Researcher: The target is a nucleoside diphosphate kinase from Hyphomicrobiales, and the binder is a nanobody.

Target sequence: MSTERTFAMIKPDATRRHLVGQILEMAGAAGLHVRAMKRLRLDDQDASLMYAEHEGKPWLPEQIAYMTSGAVVAIVFEGQDAITRWRSLMGPTDHTKAPAGTIRNKFAISYRENSVHGSDSPEAAKREIPLFFASSEIA

Starting nanobody: QVQLQESGGGLVQPGGSLRLSCAASGFVSGILIWRWYRQAPGEEREFVAFIYASDGSTNYADSVKGRFTISRDNGKNTLYLQMNSLKPEDTAVYFCVAYRSVLNRSWGQGTQVTVSS

Folding the sequences together gives this model.
Amino acid sequence: MSTERTFAMIKPDATRRHLVGQILEMAGAAGLHVRAMKRLRLDDQDASLMYAEHEGKPWLPEQIAYMTSGAVVAIVFEGQDAITRWRSLMGPTDHTKAPAGTIRNKFAISYRENSVHGSDSPEAAKREIPLFFASSEIA
Amino acid sequence: QVQLQESGGGLVQPGGSLRLSCAASGFVSGILIWRWYRQAPGEEREFVAFIYASDGSTNYADSVKGRFTISRDNGKNTLYLQMNSLKPEDTAVYFCVAYRSVLNRSWGQGTQVTVSS
């Protein structure tokens, strides 16, 4: 039975180009089912929670500026091997190396403006999901 | 709501040590992340350290790494910042912050730390 959840996010470059629907369609076709979703605008402190392990890095202020530059859509997906499945659908961070059929091959603009985020491990999902969703918000 | 109260600030000589405390009260269950920030006069608020409540993992700003230690008292809902080898550049008001989620955080009122000869 499918029992794994992952945290996902649609980033500002994708939201401002109105790509949310297309990205959700790709996820559904890959067997990932939405269990929670919210559109929000992050401030610097909330965006920095996603990059806590990178505090102090010289590139971090630019990343936070990007993540706060527009709306994001936070999502909980559920499905078999959802963490691996979502990350495979995303493609690698360097979109020029992303396989055809991945989100980043289709939509990413650059290494930084790469459209989507996904938890990279079960531990990351356990930390990220409750940051964005109360358990009662996950159906 | 979570109420946070910092204490332990004061005047100290360069090279000295202080231990800051942040006591949480009110609805303290469900706090996921604790942070320390600091703010010097006329400057933007600066990240100092954080700790995950779930597994105790920590991270620090490069400017304080190796000198400051963030920790929690598991039974008391108290956050600590042990500050060693203090420098004049550490002079600031220090704030603790507790996060129950994005868009759901509480700040303390701050405690002054002054490092001068």
């Amino acid at each position: 039975m499918s029992t794994e959840r992952t945290f996902a996010m649609i980033k500002p470059d994708a939201t401002r180009r109105h790509l949310v629907g297309q990205i959700l369609e790709m996820a559904g076709a890959a067997g990932l089912h939405v269990r929670a979703m919210k559109r929000l605008r992050l401030d610097d402190q909330d965006a920095s929670l996603m990059y806590a392990e990178h505090e102090g890095k010289p590139w971090l202020p630019e990343q936070i500026a990007y993540m706060t530059s527009g709306a994001v859509v936070a999502i909980v997906f559920e499905g078999q091997d959802a963490i691996t499945r979502w990350r495979s659908l995303m493609g690698p961070t360097d979109h020029t190396k992303a396989p055809a059929g991945t989100i980043r091959n289709k939509f990413a603009i650059s290494y930084r403006e790469n459209s989507v985020h996904g938890s990279d491990s079960p531990e990351a999902a356990k930390r990220e999901i409750p940051l964005f969703f109360a358990s009662s918000e996950i159906a | 709501q979570v109420q946070l109260q910092e204490s332990g600030g004061g005047l100290v000589q360069p090279g000295g040590s202080l231990r800051l405390s942040c006591a949480a009260s009110g609805f303290v269950s469900g706090i996921l992340i604790w942070r320390w920030y600091r703010q010097a006069p006329g400057e933007e608020r600066e990240f100092v350290a954080f700790i995950y409540a779930s597994d105790g993992s920590t991270n620090y700003a490069d400017s304080v790494k190796g000198r400051f230690t963030i920790s929690r008292d598991n039974g008391k809902n108290t956050l600590y910042l042990q500050m060693n080898s203090l420098k004049p550049e550490d002079t600031a008001v220090y704030f603790c912050v507790a996060y129950r989620s994005v868009l759901n955080r509480s700040w303390g009122q701050g405690t002054q730390v002054t490092v001068s000869s």

Where is the site?

Modeller: It spans the target's helical residues around Q45 to L49 and R127 to F132, the strand residue L40, and the loops at R41 to D43 and A52 to E55. Numbering is sequential along each chain, with no antibody scheme. The structures here are computed, so every binding effect is a prediction rather than a measurement.

Researcher: Is the nanobody change Y52D bad news for binding?

Modeller: Yes, it is predicted to be very bad news. In CDR2, Y52 rests against the target's R127. Aspartate might seem a natural partner for arginine, but the mutant has no reliable pose, perhaps because so short a side chain cannot replace the ring's contact. The starting design remains the running best.

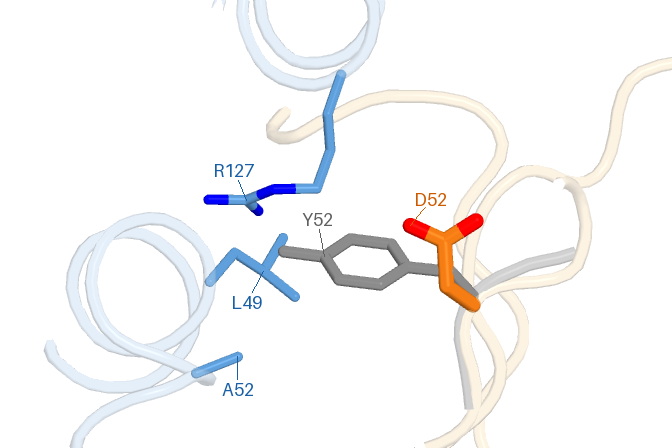
Y52D, with the old side chain gray, the new one orange, and target residues L49, A52 and R127 blue. These views use one predicted model apiece and draw its polar contacts as dashes; the description keeps to bonds found in a majority of the models.

Researcher: Describe how the S101G mutant binds compared with the running best.

Modeller: It is predicted to bind more tightly, and S101G is carried forward. In CDR3, serine lies against the target's L131, whereas glycine only grazes that residue and P130. The contacts don't explain the gain, though glycine may let the loop settle more comfortably.

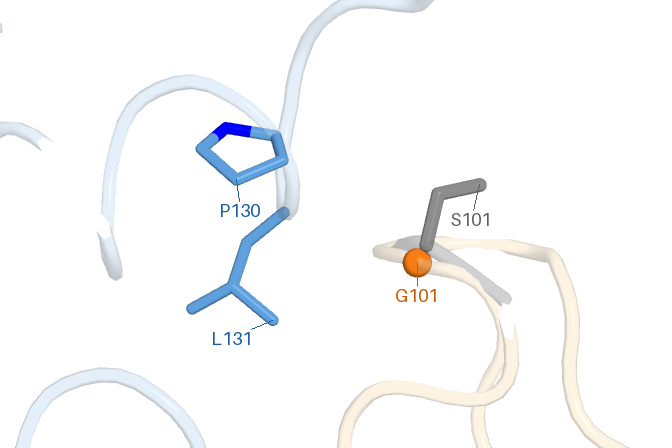
S101G beside target residues P130 and L131.

Researcher: Does I33T weaken the interaction?

Modeller: Yes, the modelled interaction weakens, so I33 stays. This CDR1 isoleucine sits against the target's L49, which the smaller, more polar threonine hardly reaches. The likely cost is lost hydrophobic packing.

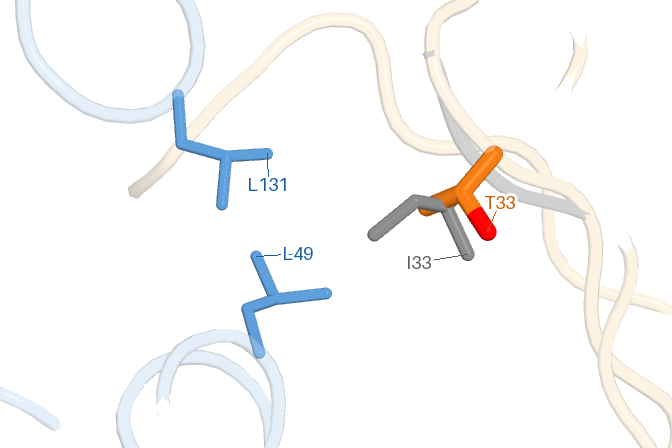
I33T with target residues L49 and L131.

Researcher: Does the V102S mutant lose or gain affinity?

Modeller: It loses predicted affinity, and valine is kept. In CDR3, V102 nestles against the target's D46, L131 and F132, with a backbone hydrogen bond to L131. Serine keeps that bond in a shifted pose, adding hydrogen bonds to the target's K38, E137 and P130 backbone and touching F133. The binder's I33 and L103 also switch partners, leaving the target's L49 and L40. The new polar contacts apparently don't repay the original nonpolar fit.

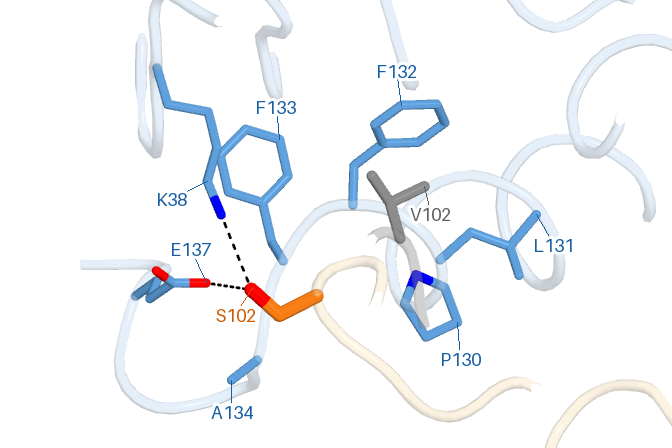
V102S, with the old binder laid onto the new pose, near target residues K38, P130, L131, F132, F133 and E137.

Researcher: Is R35I+N59H+V102M bad news for binding?

Modeller: Yes, predicted binding is far worse, and none of these is kept. Beforehand, R35 in CDR1 hydrogen-bonds to the target's S48, N59 in CDR2 to the target's A52 backbone, and the binder's V102 lies against the target's D46, L131 and F132. The mutant cannot be placed with confidence, and the blame cannot be assigned to one change.

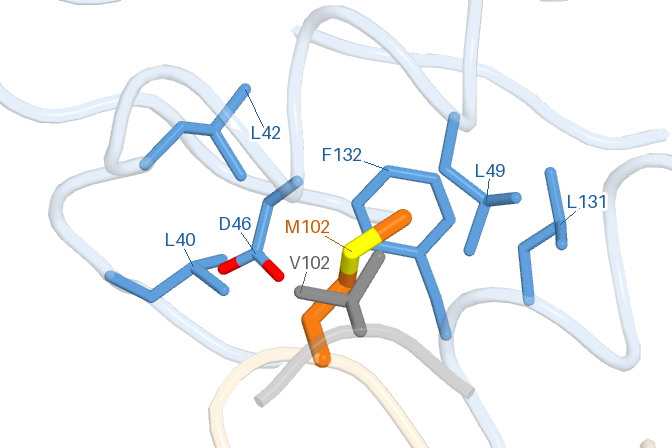
V102M among target residues L40, L42, D46, L49, L131 and F132.

Researcher: How does R35M alone compare with the running best?

Modeller: It is predicted to bind far more weakly, so R35 stays. The arginine hydrogen-bonds to both the side chain and backbone of the target's S48. Methionine is long but cannot donate those bonds, and no dependable pose emerges, suggesting that the polar tip helps anchor the binder.

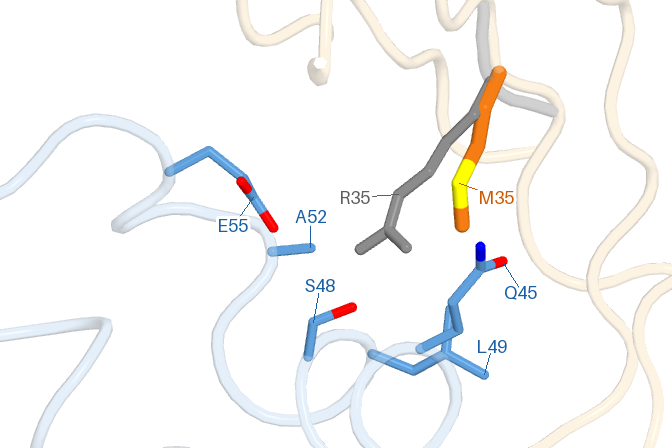
R35M laid onto the earlier design's pose, with target residues Q45, S48, L49, A52 and E55.

Researcher: Does Y52R weaken the interaction?

Modeller: No, the computed interaction tightens, and Y52R joins the running best. Tyrosine touches and hydrogen-bonds to the target's R127. Arginine still lies against that residue and reaches the target's E53 to form a salt bridge, which seems to outweigh having like charges close together. Its length may also preserve a contact that aspartate cannot.

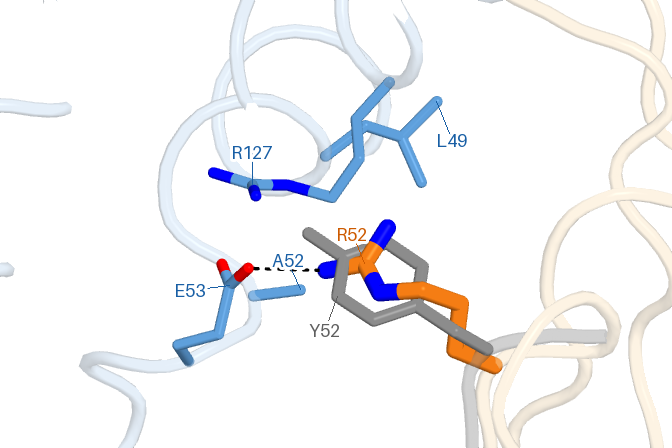
Y52R with target residues L49, A52, E53 and R127.

Researcher: Tell me whether F50D loses or gains affinity.

Modeller: It loses a great deal of predicted affinity and is dropped. F50 in CDR2 covers the target's A52, which aspartate scarcely touches. The binder's N59 now leans on that alanine but loses its bond to the target's E55 backbone, and the binder's R52 loses its bridge to the target's E53. A negative charge is probably unwelcome beside this acidic loop.

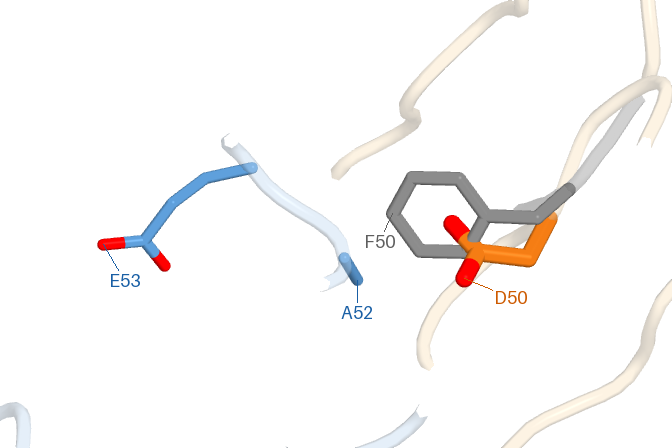
F50D near target residues A52 and E53.

Researcher: Is S29P+F50R+L103K bad news for binding?

Modeller: No, it is predicted to be good news, and all three changes are carried forward. The binder's R50 trades phenylalanine's packing for a hydrogen bond to the target's A52 backbone and a salt bridge to E55. In CDR3, K103 gives up leucine's contact with the target's L40 but bonds to the target's R41 backbone and forms a salt bridge with D46. Binder position 29, in CDR1, makes no lasting contact either way. Elsewhere, the binder's Y37 and Y99 engage the target's Q45 further, and its R35 settles against the target's S48. Charge complementarity is a plausible cause, though no change is isolated.

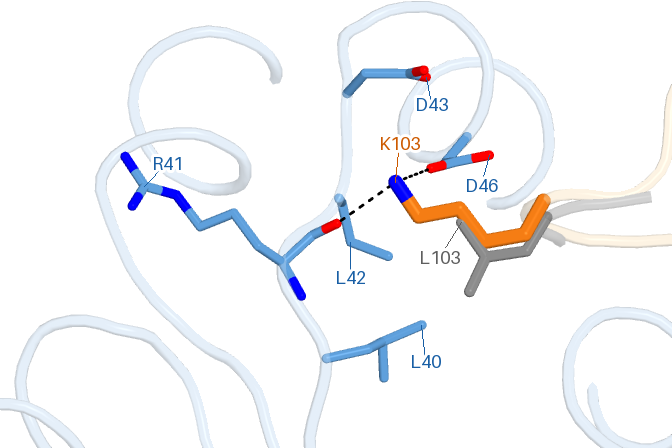
L103K with target residues L40, R41, L42, D43 and D46.

Researcher: Describe how Y99I binds compared with the running best.

Modeller: It is expected to bind much more weakly, so Y99 stays. This CDR3 tyrosine lies across the target's Q45 and L49 and hydrogen-bonds to Q45. Isoleucine keeps only the L49 contact, and the binder's R35 loses its packing against the target's S48. Hydrophobicity seems insufficient without the ring's reach and hydroxyl.

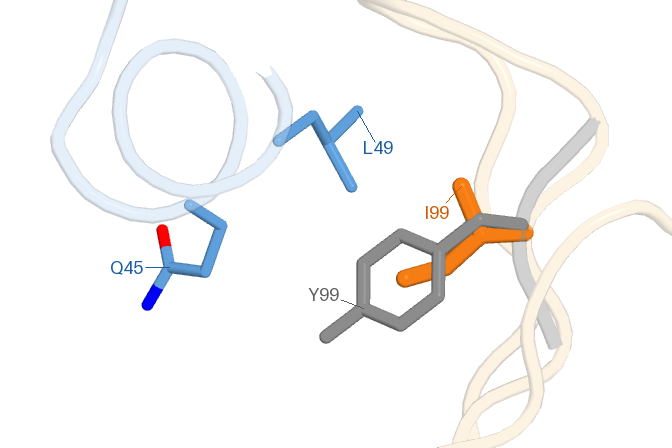
Y99I beside target residues Q45 and L49.

Researcher: Does I33V+R50F+K103H weaken the interaction?

Modeller: Yes, the predicted interaction weakens, and the running best stands. The binder's V33 still meets the target's L49. Its F50 returns to the target's A52 without the bridge to E55, and its H103 keeps the backbone bonds and touches the target's L40 but lacks the bridge to D46. The binder's Y37 also loses its hydrogen bond to the target's Q45. The missing salt bridges are likely culprits, but the effects cannot be separated.

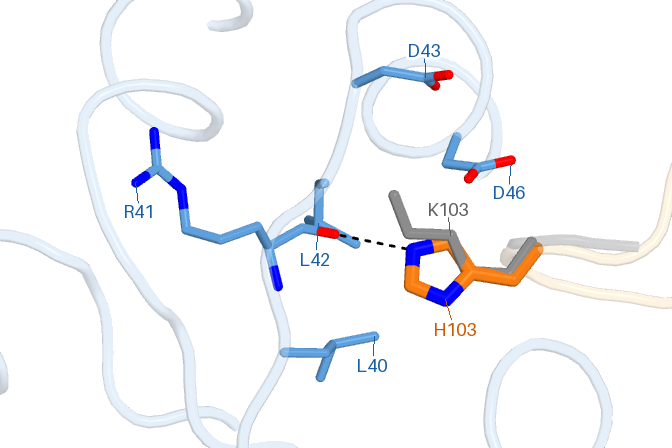
K103H with target residues L40, R41, L42, D43 and D46.

Researcher: Does A53L lose or gain affinity?

Modeller: Neither, as predicted affinity is about the same, and alanine stays. Neither side chain at this CDR2 position holds a contact with the target, which probably explains the indifference.

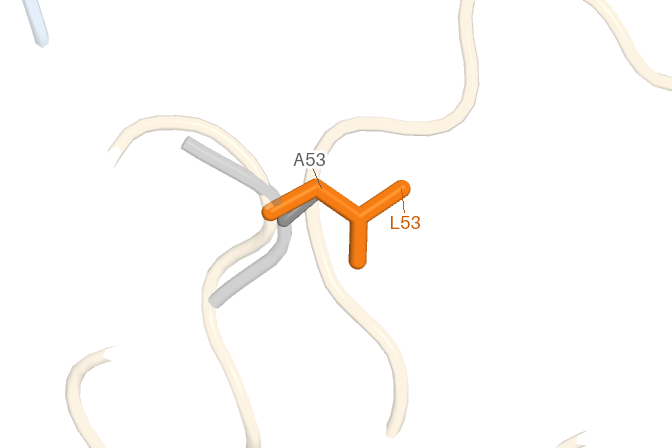
A53L, with no target residue close enough to be drawn.

Researcher: Is R35N+G101E+K103R bad news for binding?

Modeller: Yes, modelled binding is far worse, and the mutant is set aside. In the running best, the binder's R35 bonds to the target's S48 and now also bridges to E55. Its G101 skims the target's L49 and L131, and its K103 pairs with the target's D46. No trustworthy pose remains to compare. Losing R35 fits the earlier result with methionine, but the other changes may contribute.

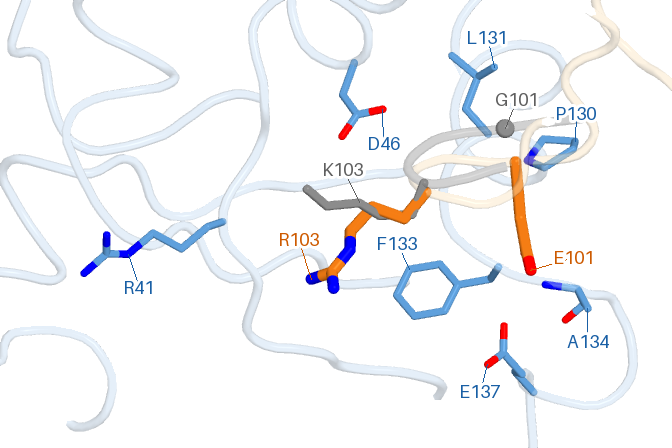
K103R and G101E with target residues including R41, D46, P130, L131 and E137.

Researcher: How does W34M bind compared with the running best?

Modeller: It is predicted to bind about as well, and tryptophan is retained. Although its CDR1 neighbours meet the target, binder position 34 has no persistent contact with either side chain in place.

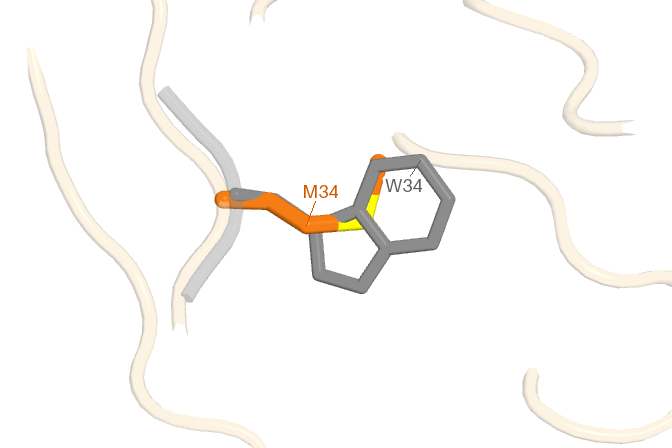
W34M, with no target residue near enough to be shown.

Researcher: Does R105E weaken the interaction?

Modeller: Yes, the computed interaction weakens sharply, so the change is dropped. R105 in CDR3 forms salt bridges with the target's D43 and D46 and rests on Q45. Glutamate only brushes Q45 and is presumably repelled by the aspartates. The binder's R50 also loses its bond to the target's A52, and its W107 comes off the target's Q45.

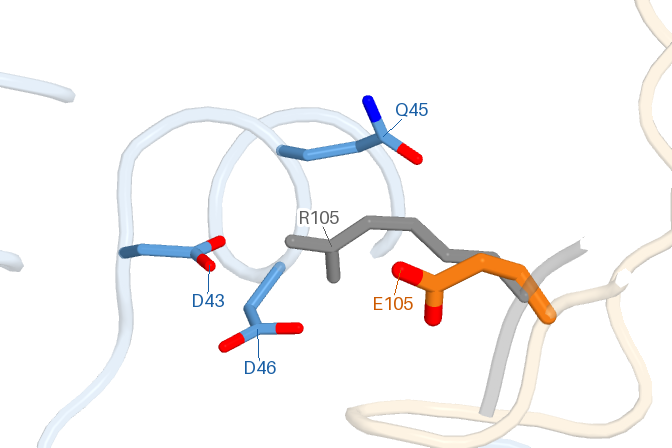
R105E with target residues D43, Q45 and D46.

Researcher: Does R105N lose or gain affinity?

Modeller: It loses predicted affinity heavily, and R105 stays. Asparagine holds none of arginine's contacts, and the bond from the binder's R50 to the target's A52 goes again. Since a neutral residue also fares badly, repulsion is unlikely to be the whole story: the salt bridges themselves appear to matter.

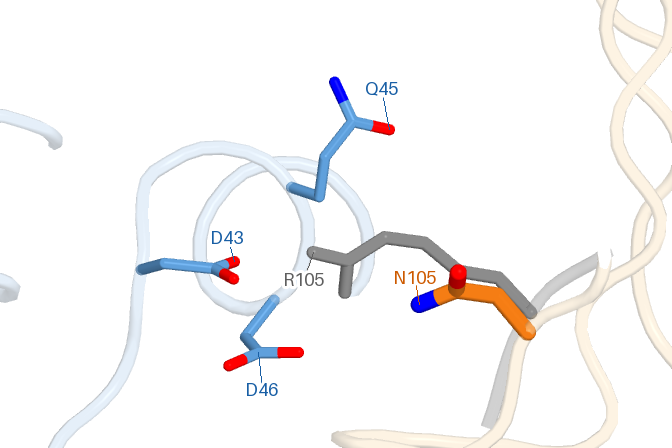
R105N with target residues D43, Q45 and D46.

Researcher: Which design is best overall?

Modeller: The one carrying S29P+F50R+Y52R+S101G+L103K. It is predicted to bind far better than the start, with a confidently modelled interface.

Final nanobody: QVQLQESGGGLVQPGGSLRLSCAASGFVPGILIWRWYRQAPGEEREFVARIRASDGSTNYADSVKGRFTISRDNGKNTLYLQMNSLKPEDTAVYFCVAYRGVKNRSWGQGTQVTVSS

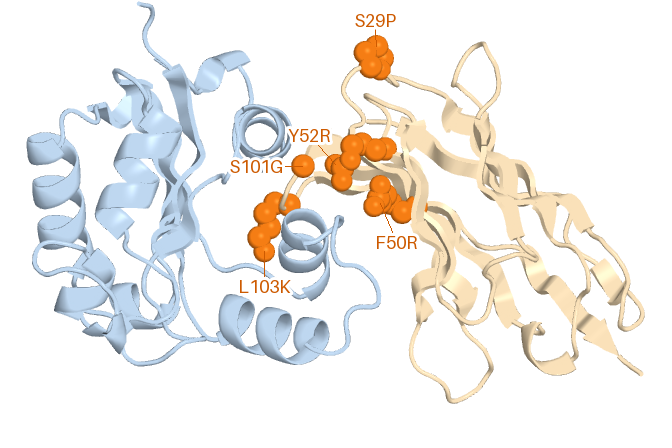
The whole final complex, with the target pale blue, the binder pale orange, and side chains that differ from the start as orange spheres.

Researcher: What does this target want from a binder?

Modeller: The predictions favor long, positive side chains facing its acidic residues. The clearest cases are the binder's R105 at the target's D43 and D46, its R35 at the target's S48 and E55, and its R52 at the target's E53. The binder's R50 and K103 fit that pattern, though their support comes from combined changes.

They also favor a snug nonpolar fit, with the binder's I33 against the target's L49, its V102 against the target's L131 and F132, and its Y99 offering a ring and hydroxyl to the target's L49 and Q45. In the binder, glycine is preferred to serine at 101, while 34 and 53 tolerate the changes tried. The predictions argue against acidic residues at 50, 52 or 105, small polar ones at 33 or 102, and giving up R35, Y99 or R105.